# Fitting a nanobody to an HxlR-type helix-turn-helix protein

A surface that sets charged side chains beside nonpolar ones poses a double problem: a binder has to cover the greasy parts without leaving buried charges unpartnered. The site on this target, an HTH hxlR-type domain-containing protein from Alphaproteobacteria, was such a surface, with several arginines, a phenylalanine and a proline-rich loop.

Target sequence: MKNQTTEPRLYDEDECAGCTGPEPIDILRFQRAIRAITGKWKIEIVCILVEGPLRFGELRRRLPGVTQHMLTEQLRDLANNGVVIRSAFAEIPPRVEYELSQAGIDLMPTLREMRDWMLKYEHQLTVS

Starting nanobody sequence: EVQLVESGGGLVQPGGSLRLSCAASGFTFDEYYMSWVRQAPGKGLEWVATILFEGDETYYVDSVKGRFTISRDNAKKSLYLQMNSLRAEDTAVYYCARHPDTVRSAEEFYKLIHRGQGTLVTVSS

Predicted starting complex, target first:
């Protein structure tokens, strides 16, 4: 008999297209995670901010080739996404700093595993 | 060469208004925070206001909040200070300043700013 069993399962198959395990892939959540860090300069900014809070000029100097406009937009996106925290202090002189949120900090192990995966297979992968 | 040229100062009665302007040249204007600082007779420099790259955020010393408005026009490479409800205590030479972005203290800030020659504002009855 080639037909699959008709016995009901504990989880809804509509929640995981093509998945049959106890931890189905949630494609929409994965896509949201990827979008949070996709784009020019975002991963670089996150990696630099691991060292702690930095001002705009300090970030820019560590990102050769980034324009003021591009860095402003990427920081705004990362702050809107909750990966970066922007803090503004009305002191003399005014101080604006950027730092990783806890979500940004906890993203680092995931990024390191992605880097390790690429290093292991870079001779087999076709990604430019 | 960095050049900052302030204008718009003058004599005004208490409660009056003035608008200061600053023409900037010799650097990429939109890449810098810009500030107004002032120096009252016989006193040191006092920071007044700062505006960020695109004009979207502004900061003021407490004594001018609600009365002064800093603005910028990056296309014209110009900085402005609208001063309303002027008081005798606002009498000073006002300087347009390119804001240094990495200083740690007020003392270091005043030493490192690039500023123009200033424009005199006198508030007197």
């Amino acid at each position: 008999m080639k037909n699959q069993t008709t016995e009901p399962r504990l989880y809804d198959e509509d929640e995981c297209a093509g998945c049959t395990g106890p931890e189905p892939i949630d494609i929409l959540r994965f896509q949201r995670a990827i979008r949070a860090i996709t784009g020019k300069w975002k991963i670089e900014i996150v990696c630099i901010l691991v060292e702690g809070p930095l001002r705009f000029g300090e970030l820019r100097r560590r990102l050769p080739g980034v324009t003021q406009h591009m860095l402003t937009e990427q920081l705004r996106d990362l702050a809107n996404n909750g990966v970066v925290i922007r803090s503004a202090f009305a002191e003399i002189p005014p101080r604006v700093e950027y730092e990783l949120s806890q979500a940004g900090i906890d993203l680092m192990p995931t990024l390191r595993e992605m880097r390790d995966w690429m290093l292991k297979y870079e001779h087999q992968l076709t990604v430019s | 060469e960095v050049q900052l040229v302030e204008s718009g100062g003058g004599l005004v009665q208490p409660g009056g208004s003035l608008r200061l302007s600053c023409a900037a040249s010799g650097f990429t204007f939109d890449e810098y925070y810009m500030s107004w600082v002032r120096q009252a007779p016989g006193k040191g420099l006092e920071w007044v206001a700062t505006i960020l790259f695109e004009g979207d955020e502004t900061y003021y010393v407490d004594s001018v909040k609600g009365r002064f408005t800093i603005s910028r026009d990056n296309a014209k490479k110009s900085l402005y200070l609208q001063m309303n409800s002027l008081r005798a205590e606002d009498t000073a030479v006002y300087y347009c300043a390119r804001h240094p972005d990495t200083v740690r203290s007020a003392e270091e800030f005043y030493k490192l700013i690039h500023r123009g020659q200033g424009t005199l504002v006198t508030v007197s009855s």

Every complex described here was modelled, and every binding outcome was a prediction drawn from those models, with nothing measured. Residues are numbered sequentially along each chain, not by an antibody scheme. Each round made one mutation in the running best, within the nanobody's binding loops (CDR1, CDR2 and CDR3).

## CDR3 near the target's Pro93 and Arg55

Round 1 put isoleucine in place of the binder's Phe109, whose ring rested on target Pro93. The variant scored far above the starting design and became the running best. Ile109 still lay against Pro93, but contacts changed elsewhere: binder Asp101 now met target Phe56, binder Thr102 met target Arg55, and binder Arg104 formed a salt bridge with target Glu58. Binder Ala106 lost its contact with target Ile92. The smaller side chain may have let CDR3 settle differently while keeping a nonpolar partner for the proline.

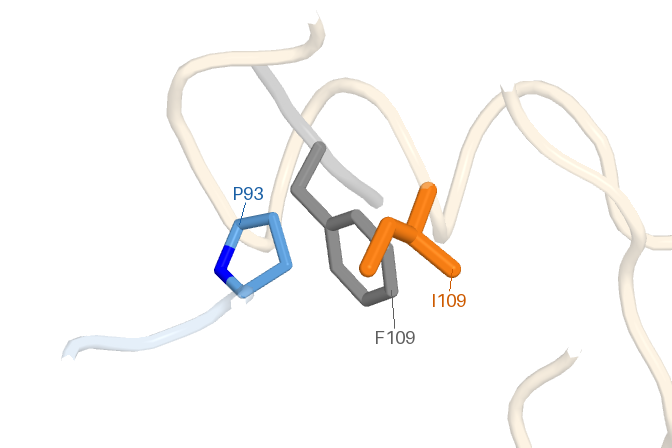
Isoleucine (orange) in place of binder Phe109 (gray) is overlaid beside target Pro93 (blue), the colours used for new, old and target residues in the close-ups. The close-ups each come from a single predicted structure, whose polar contacts are dashed; the text goes by what most predictions agree on, which may be fewer bonds.

With Ile109 carried forward, round 2 tried serine in place of binder Thr102, which lay against target Arg55 and Gly57. This was predicted to impair binding greatly, and no reliable bound arrangement emerged. Serine keeps the hydroxyl but lacks threonine's methyl group, which probably supplied packing or restrained the loop.

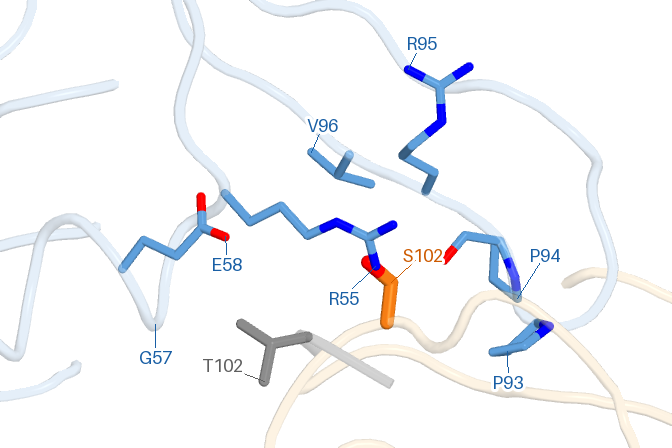
An overlay shows serine in place of binder Thr102, with target Arg55, Gly57 and Glu58.

## CDR2 near the target's Arg76 and Arg86

The binder's Glu54 formed a salt bridge with target Arg76, and round 3 put serine in its place. The result scored far below the running best, and the nanobody could not be placed with confidence. A short, neutral side chain cannot pair with arginine as a carboxylate does, a likely reason for the drop.

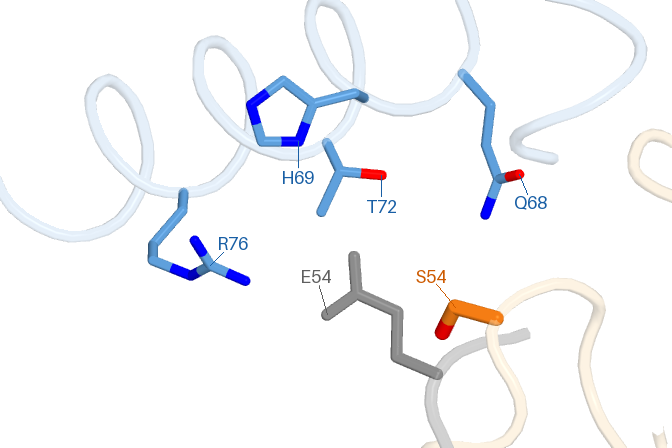
Serine in place of binder Glu54 appears with target Gln68, His69, Thr72 and Arg76.

In round 4, isoleucine stood in place of binder Leu52, which only grazed target Arg86, Pro94 and Val96. A large impairment of binding was predicted, with the geometry of the complex left uncertain. Such light contacts do not explain this. Isoleucine branches closer to the backbone and might have disturbed the shape of CDR2.

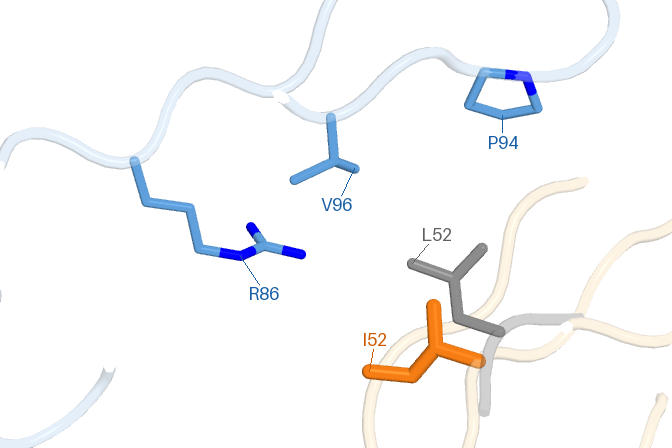
Target Arg86, Pro94 and Val96 are drawn with isoleucine in place of binder Leu52.

## The middle of CDR3 and the proline-rich loop

Round 5 introduced arginine in place of binder Ser105, a residue in faint contact with target Ile92 and Pro93. It scored far below the running best. Arg105 found no consistent partner on the target, so it may have added bulk and charge with nothing to offset them.

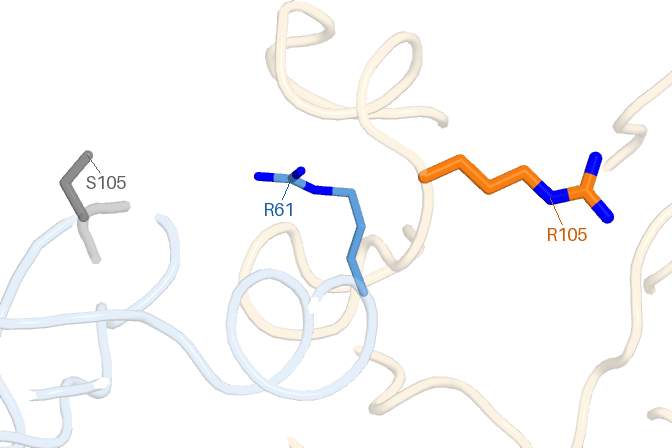
Arginine in place of binder Ser105 is shown in an overlay with target Arg61.

Binder Val103 sat against target Pro93 and made a backbone hydrogen bond to target Arg55. Glutamine in its place, in round 6, was predicted to impair binding severely, and the model gave no dependable placement. Glutamine has the same backbone groups, so the likelier cause was the exchange of a compact nonpolar side chain for a flexible polar one beside the proline.

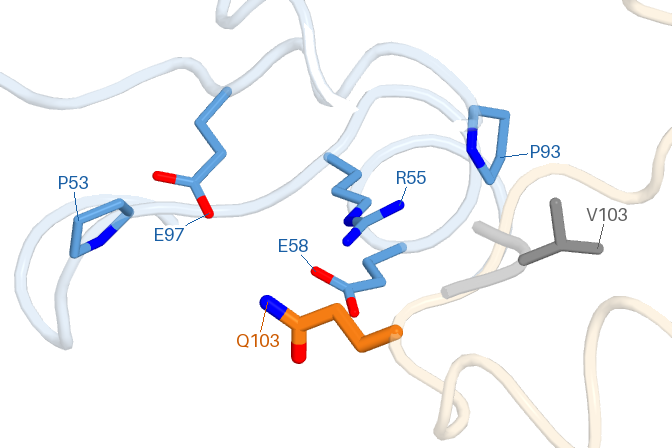
Glutamine in place of binder Val103 is overlaid near target Arg55, Glu58 and Pro93.

## CDR1 and the target's Arg60

Round 7 placed isoleucine where the binder's Glu31 had formed a salt bridge with Arg60, on a target helix. The variant fell far below the running best, without a trustworthy model of the complex. A hydrocarbon side chain offers arginine neither charge nor hydrogen bonds, which plausibly accounted for the loss.

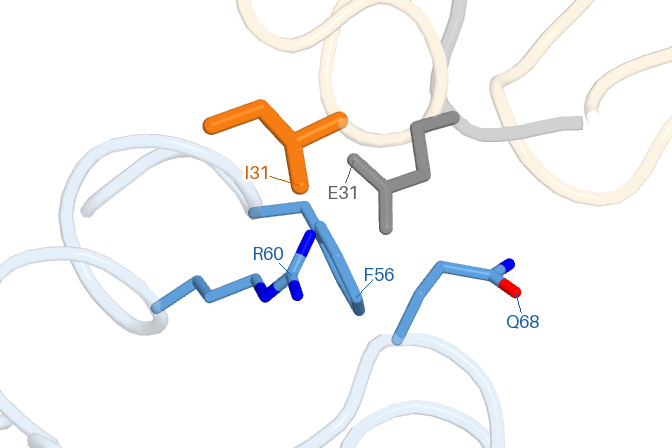
Isoleucine in place of binder Glu31 is seen with target Phe56, Arg60 and Gln68.

Glutamine in place of the same Glu31, the partner of target Arg60, followed in round 8. It too was predicted to impair binding greatly, and its position on the target was unresolved. Glutamine preserves glutamate's approximate size and can still form hydrogen bonds, so the two mutations together pointed to the negative charge as the important feature.

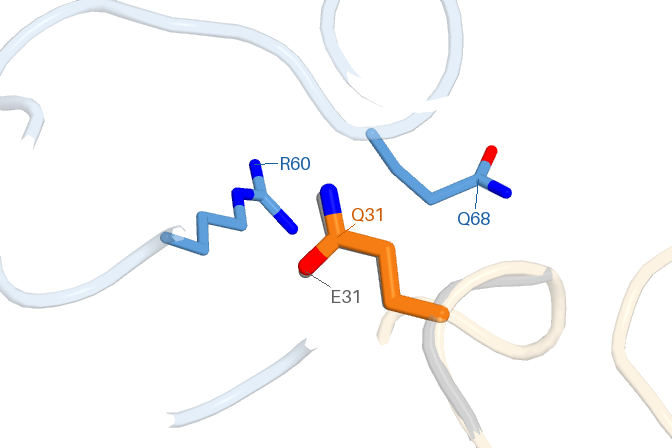
An overlay shows glutamine in place of binder Glu31, alongside target Arg60 and Gln68.

## CDR3 beside the target's Ile92

Round 9 put phenylalanine in place of binder Ser105, which brushed target Ile92 and Pro93. This scored far below the running best and yielded no convincing bound structure. Since an aromatic and a charged replacement both fared badly, size seemed the common factor. The loop may have needed a small residue here, although serine's slight contacts could not establish that.

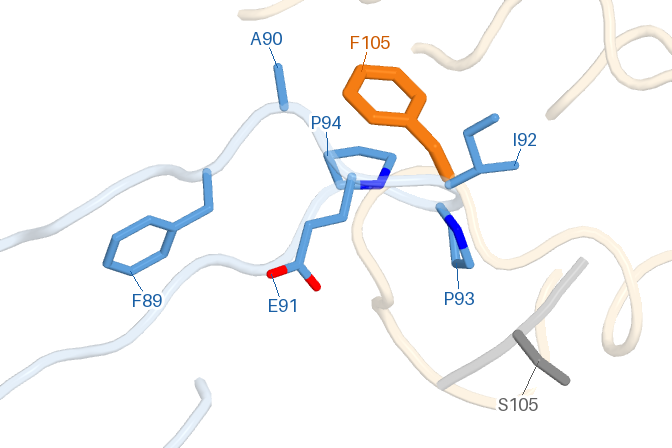
Phenylalanine in place of binder Ser105 is overlaid by the target stretch from Phe89 to Pro94.

## CDR1 and the target's Gln68

Round 10 put histidine in place of binder Asp30, which only just reached target Gln68. The mutation was predicted to improve binding, and this design, carrying His30 and Ile109, became the running best. His30 made a backbone hydrogen bond to Gln68. Because the bond involved backbone, histidine may have helped indirectly, by shifting how CDR1 lay against the helix.

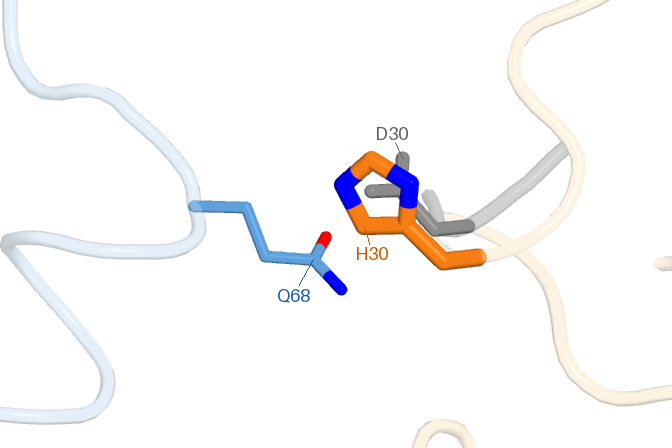
Histidine in place of binder Asp30 is drawn beside target Gln68.

## CDR2 near the target's Val96 and Phe56

Starting from that design, round 11 tried serine in place of binder Leu52, still in marginal contact with target Arg86, Pro94 and Val96. The variant scored far below the running best, and its binding mode was unclear. Again the contacts offered little explanation. With both an isomer and a small polar residue disfavored, leucine's particular shape perhaps supported the surrounding loop.

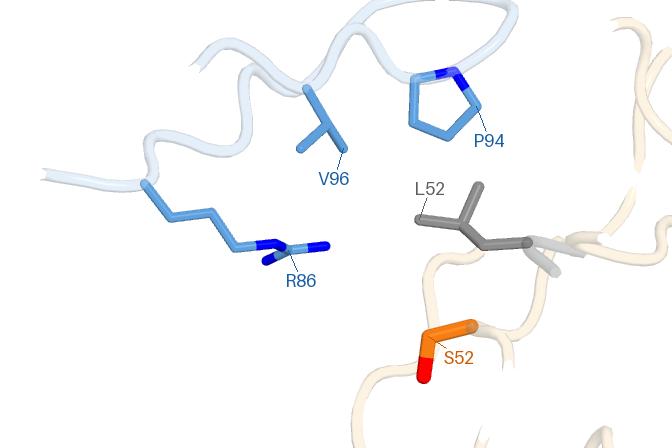
Serine in place of binder Leu52 appears with target Arg86, Pro94 and Val96.

The binder's Phe53 lay against target Phe56, one aromatic side chain on another. Round 12 put tryptophan in its place. Binding was predicted to be much impaired, and no credible arrangement was found. The larger double ring may not have fitted the space available.

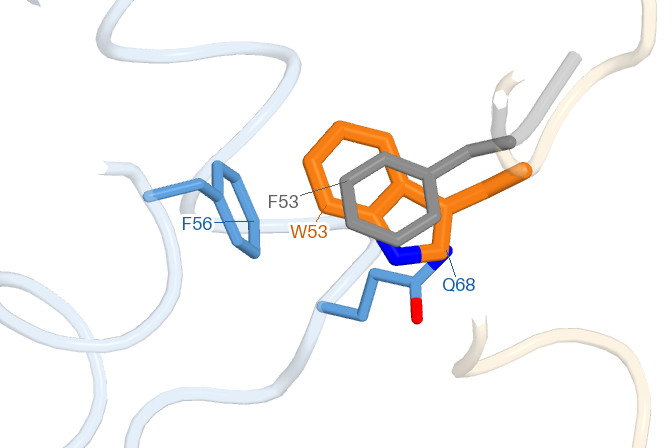
Target Phe56 and Gln68 accompany tryptophan in place of binder Phe53.

## CDR3 between the target's Arg55 and Glu58

Round 13 introduced glutamate in place of binder Arg104. That arginine had mixed surroundings: it pressed against the like-charged target Arg55 while forming a salt bridge with target Glu58. The charge reversal scored far below the running best, leaving no reliable picture of the complex. Any attraction to Arg55 was probably outweighed by losing the bridge and bringing a second carboxylate near Glu58.

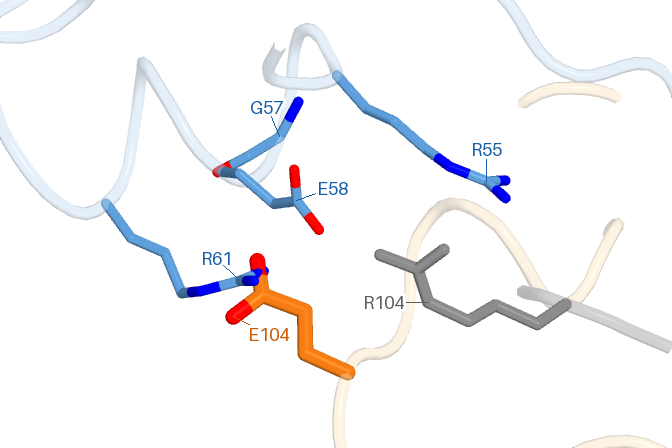
Glutamate in place of binder Arg104 is overlaid with target Arg55, Gly57, Glu58 and Arg61.

## CDR2 across helix, strand and loop

In round 14, leucine took the place of binder Phe53, the ring that leaned on target Phe56. The prediction was a large impairment of binding, with no secure placement. Leucine is nonpolar but smaller and not flat. Taken with the tryptophan result, this suggested that the position depended on phenylalanine's size and shape as well as its hydrophobicity.

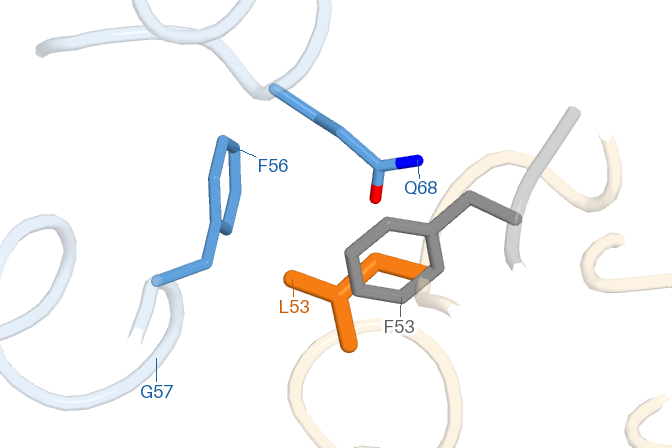
Leucine in place of binder Phe53 is shown with target Phe56, Gly57 and Gln68.

Binder Glu57 made a salt bridge to Arg86 on a target strand, and round 15 put tyrosine in its place. This variant scored far below the running best and could not be positioned reliably. Aromatic rings can stack on arginine, but here tyrosine apparently could not replace the charge pair.

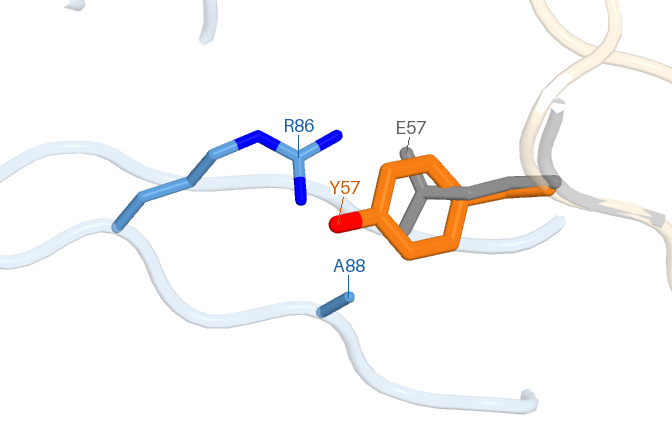
An overlay shows tyrosine in place of binder Glu57, with target Arg86 and Ala88.

Round 16 put proline in place of binder Tyr59, which covered target Ala90 and Pro94. The mutation was predicted to impair binding heavily, and the modelled complex was doubtful. Proline removes both a broad ring surface and a backbone hydrogen-bond donor, so lost packing, a distorted backbone or both could have been responsible.

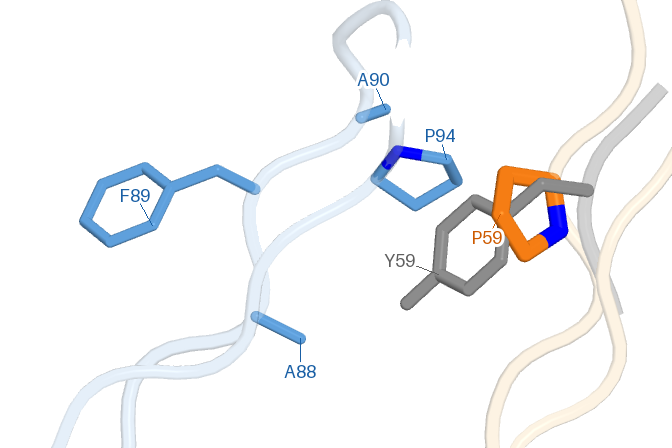
Proline in place of binder Tyr59 appears with target Ala88, Phe89, Ala90 and Pro94.

## The whole interface

The best design overall came from round 10, with histidine in place of Asp30 and isoleucine in place of Phe109. It scored far above the starting nanobody, although its interface was predicted with only moderate confidence.

Final sequence: EVQLVESGGGLVQPGGSLRLSCAASGFTFHEYYMSWVRQAPGKGLEWVATILFEGDETYYVDSVKGRFTISRDNAKKSLYLQMNSLRAEDTAVYYCARHPDTVRSAEEIYKLIHRGQGTLVTVSS

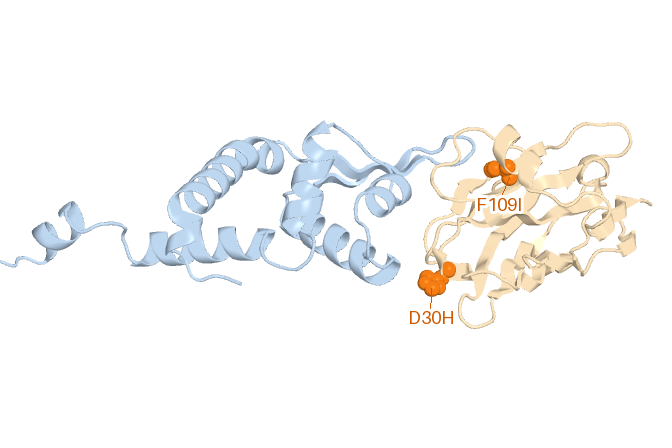
The whole final complex shows the target in pale blue and the binder in pale orange, with side chains that differ from the start as orange spheres.

The predictions favored a binder that met the target's charges with opposite ones: carboxylates at binder positions 31 and 57 for target Arg60 and Arg86, and arginine at 104 for target Glu58. They also favored keeping binder Glu54, which paired with target Arg76 at the time it was tested.

On the nonpolar surfaces, they favored closely fitted side chains: binder Val103 and Ile109 against target Pro93, and binder Phe53 against target Phe56. Binder Tyr59 covered more of the proline-rich loop, as did the untested Trp47 and Thr50. Binder Thr102 and the untested Asp101 engaged the target from Arg55 to Gly57, the latter through hydrogen bonds and packing, while histidine was preferred to aspartate at binder position 30, next to target Gln68.

The changes to avoid, by these predictions, were neutralizing or reversing the paired charges, resizing Phe53, trimming Thr102, enlarging Ser105, or putting a long polar residue at 103 or proline at 59. They also favored leaving the binder's Leu52 alone, since light contact with the target did not make a position free to change.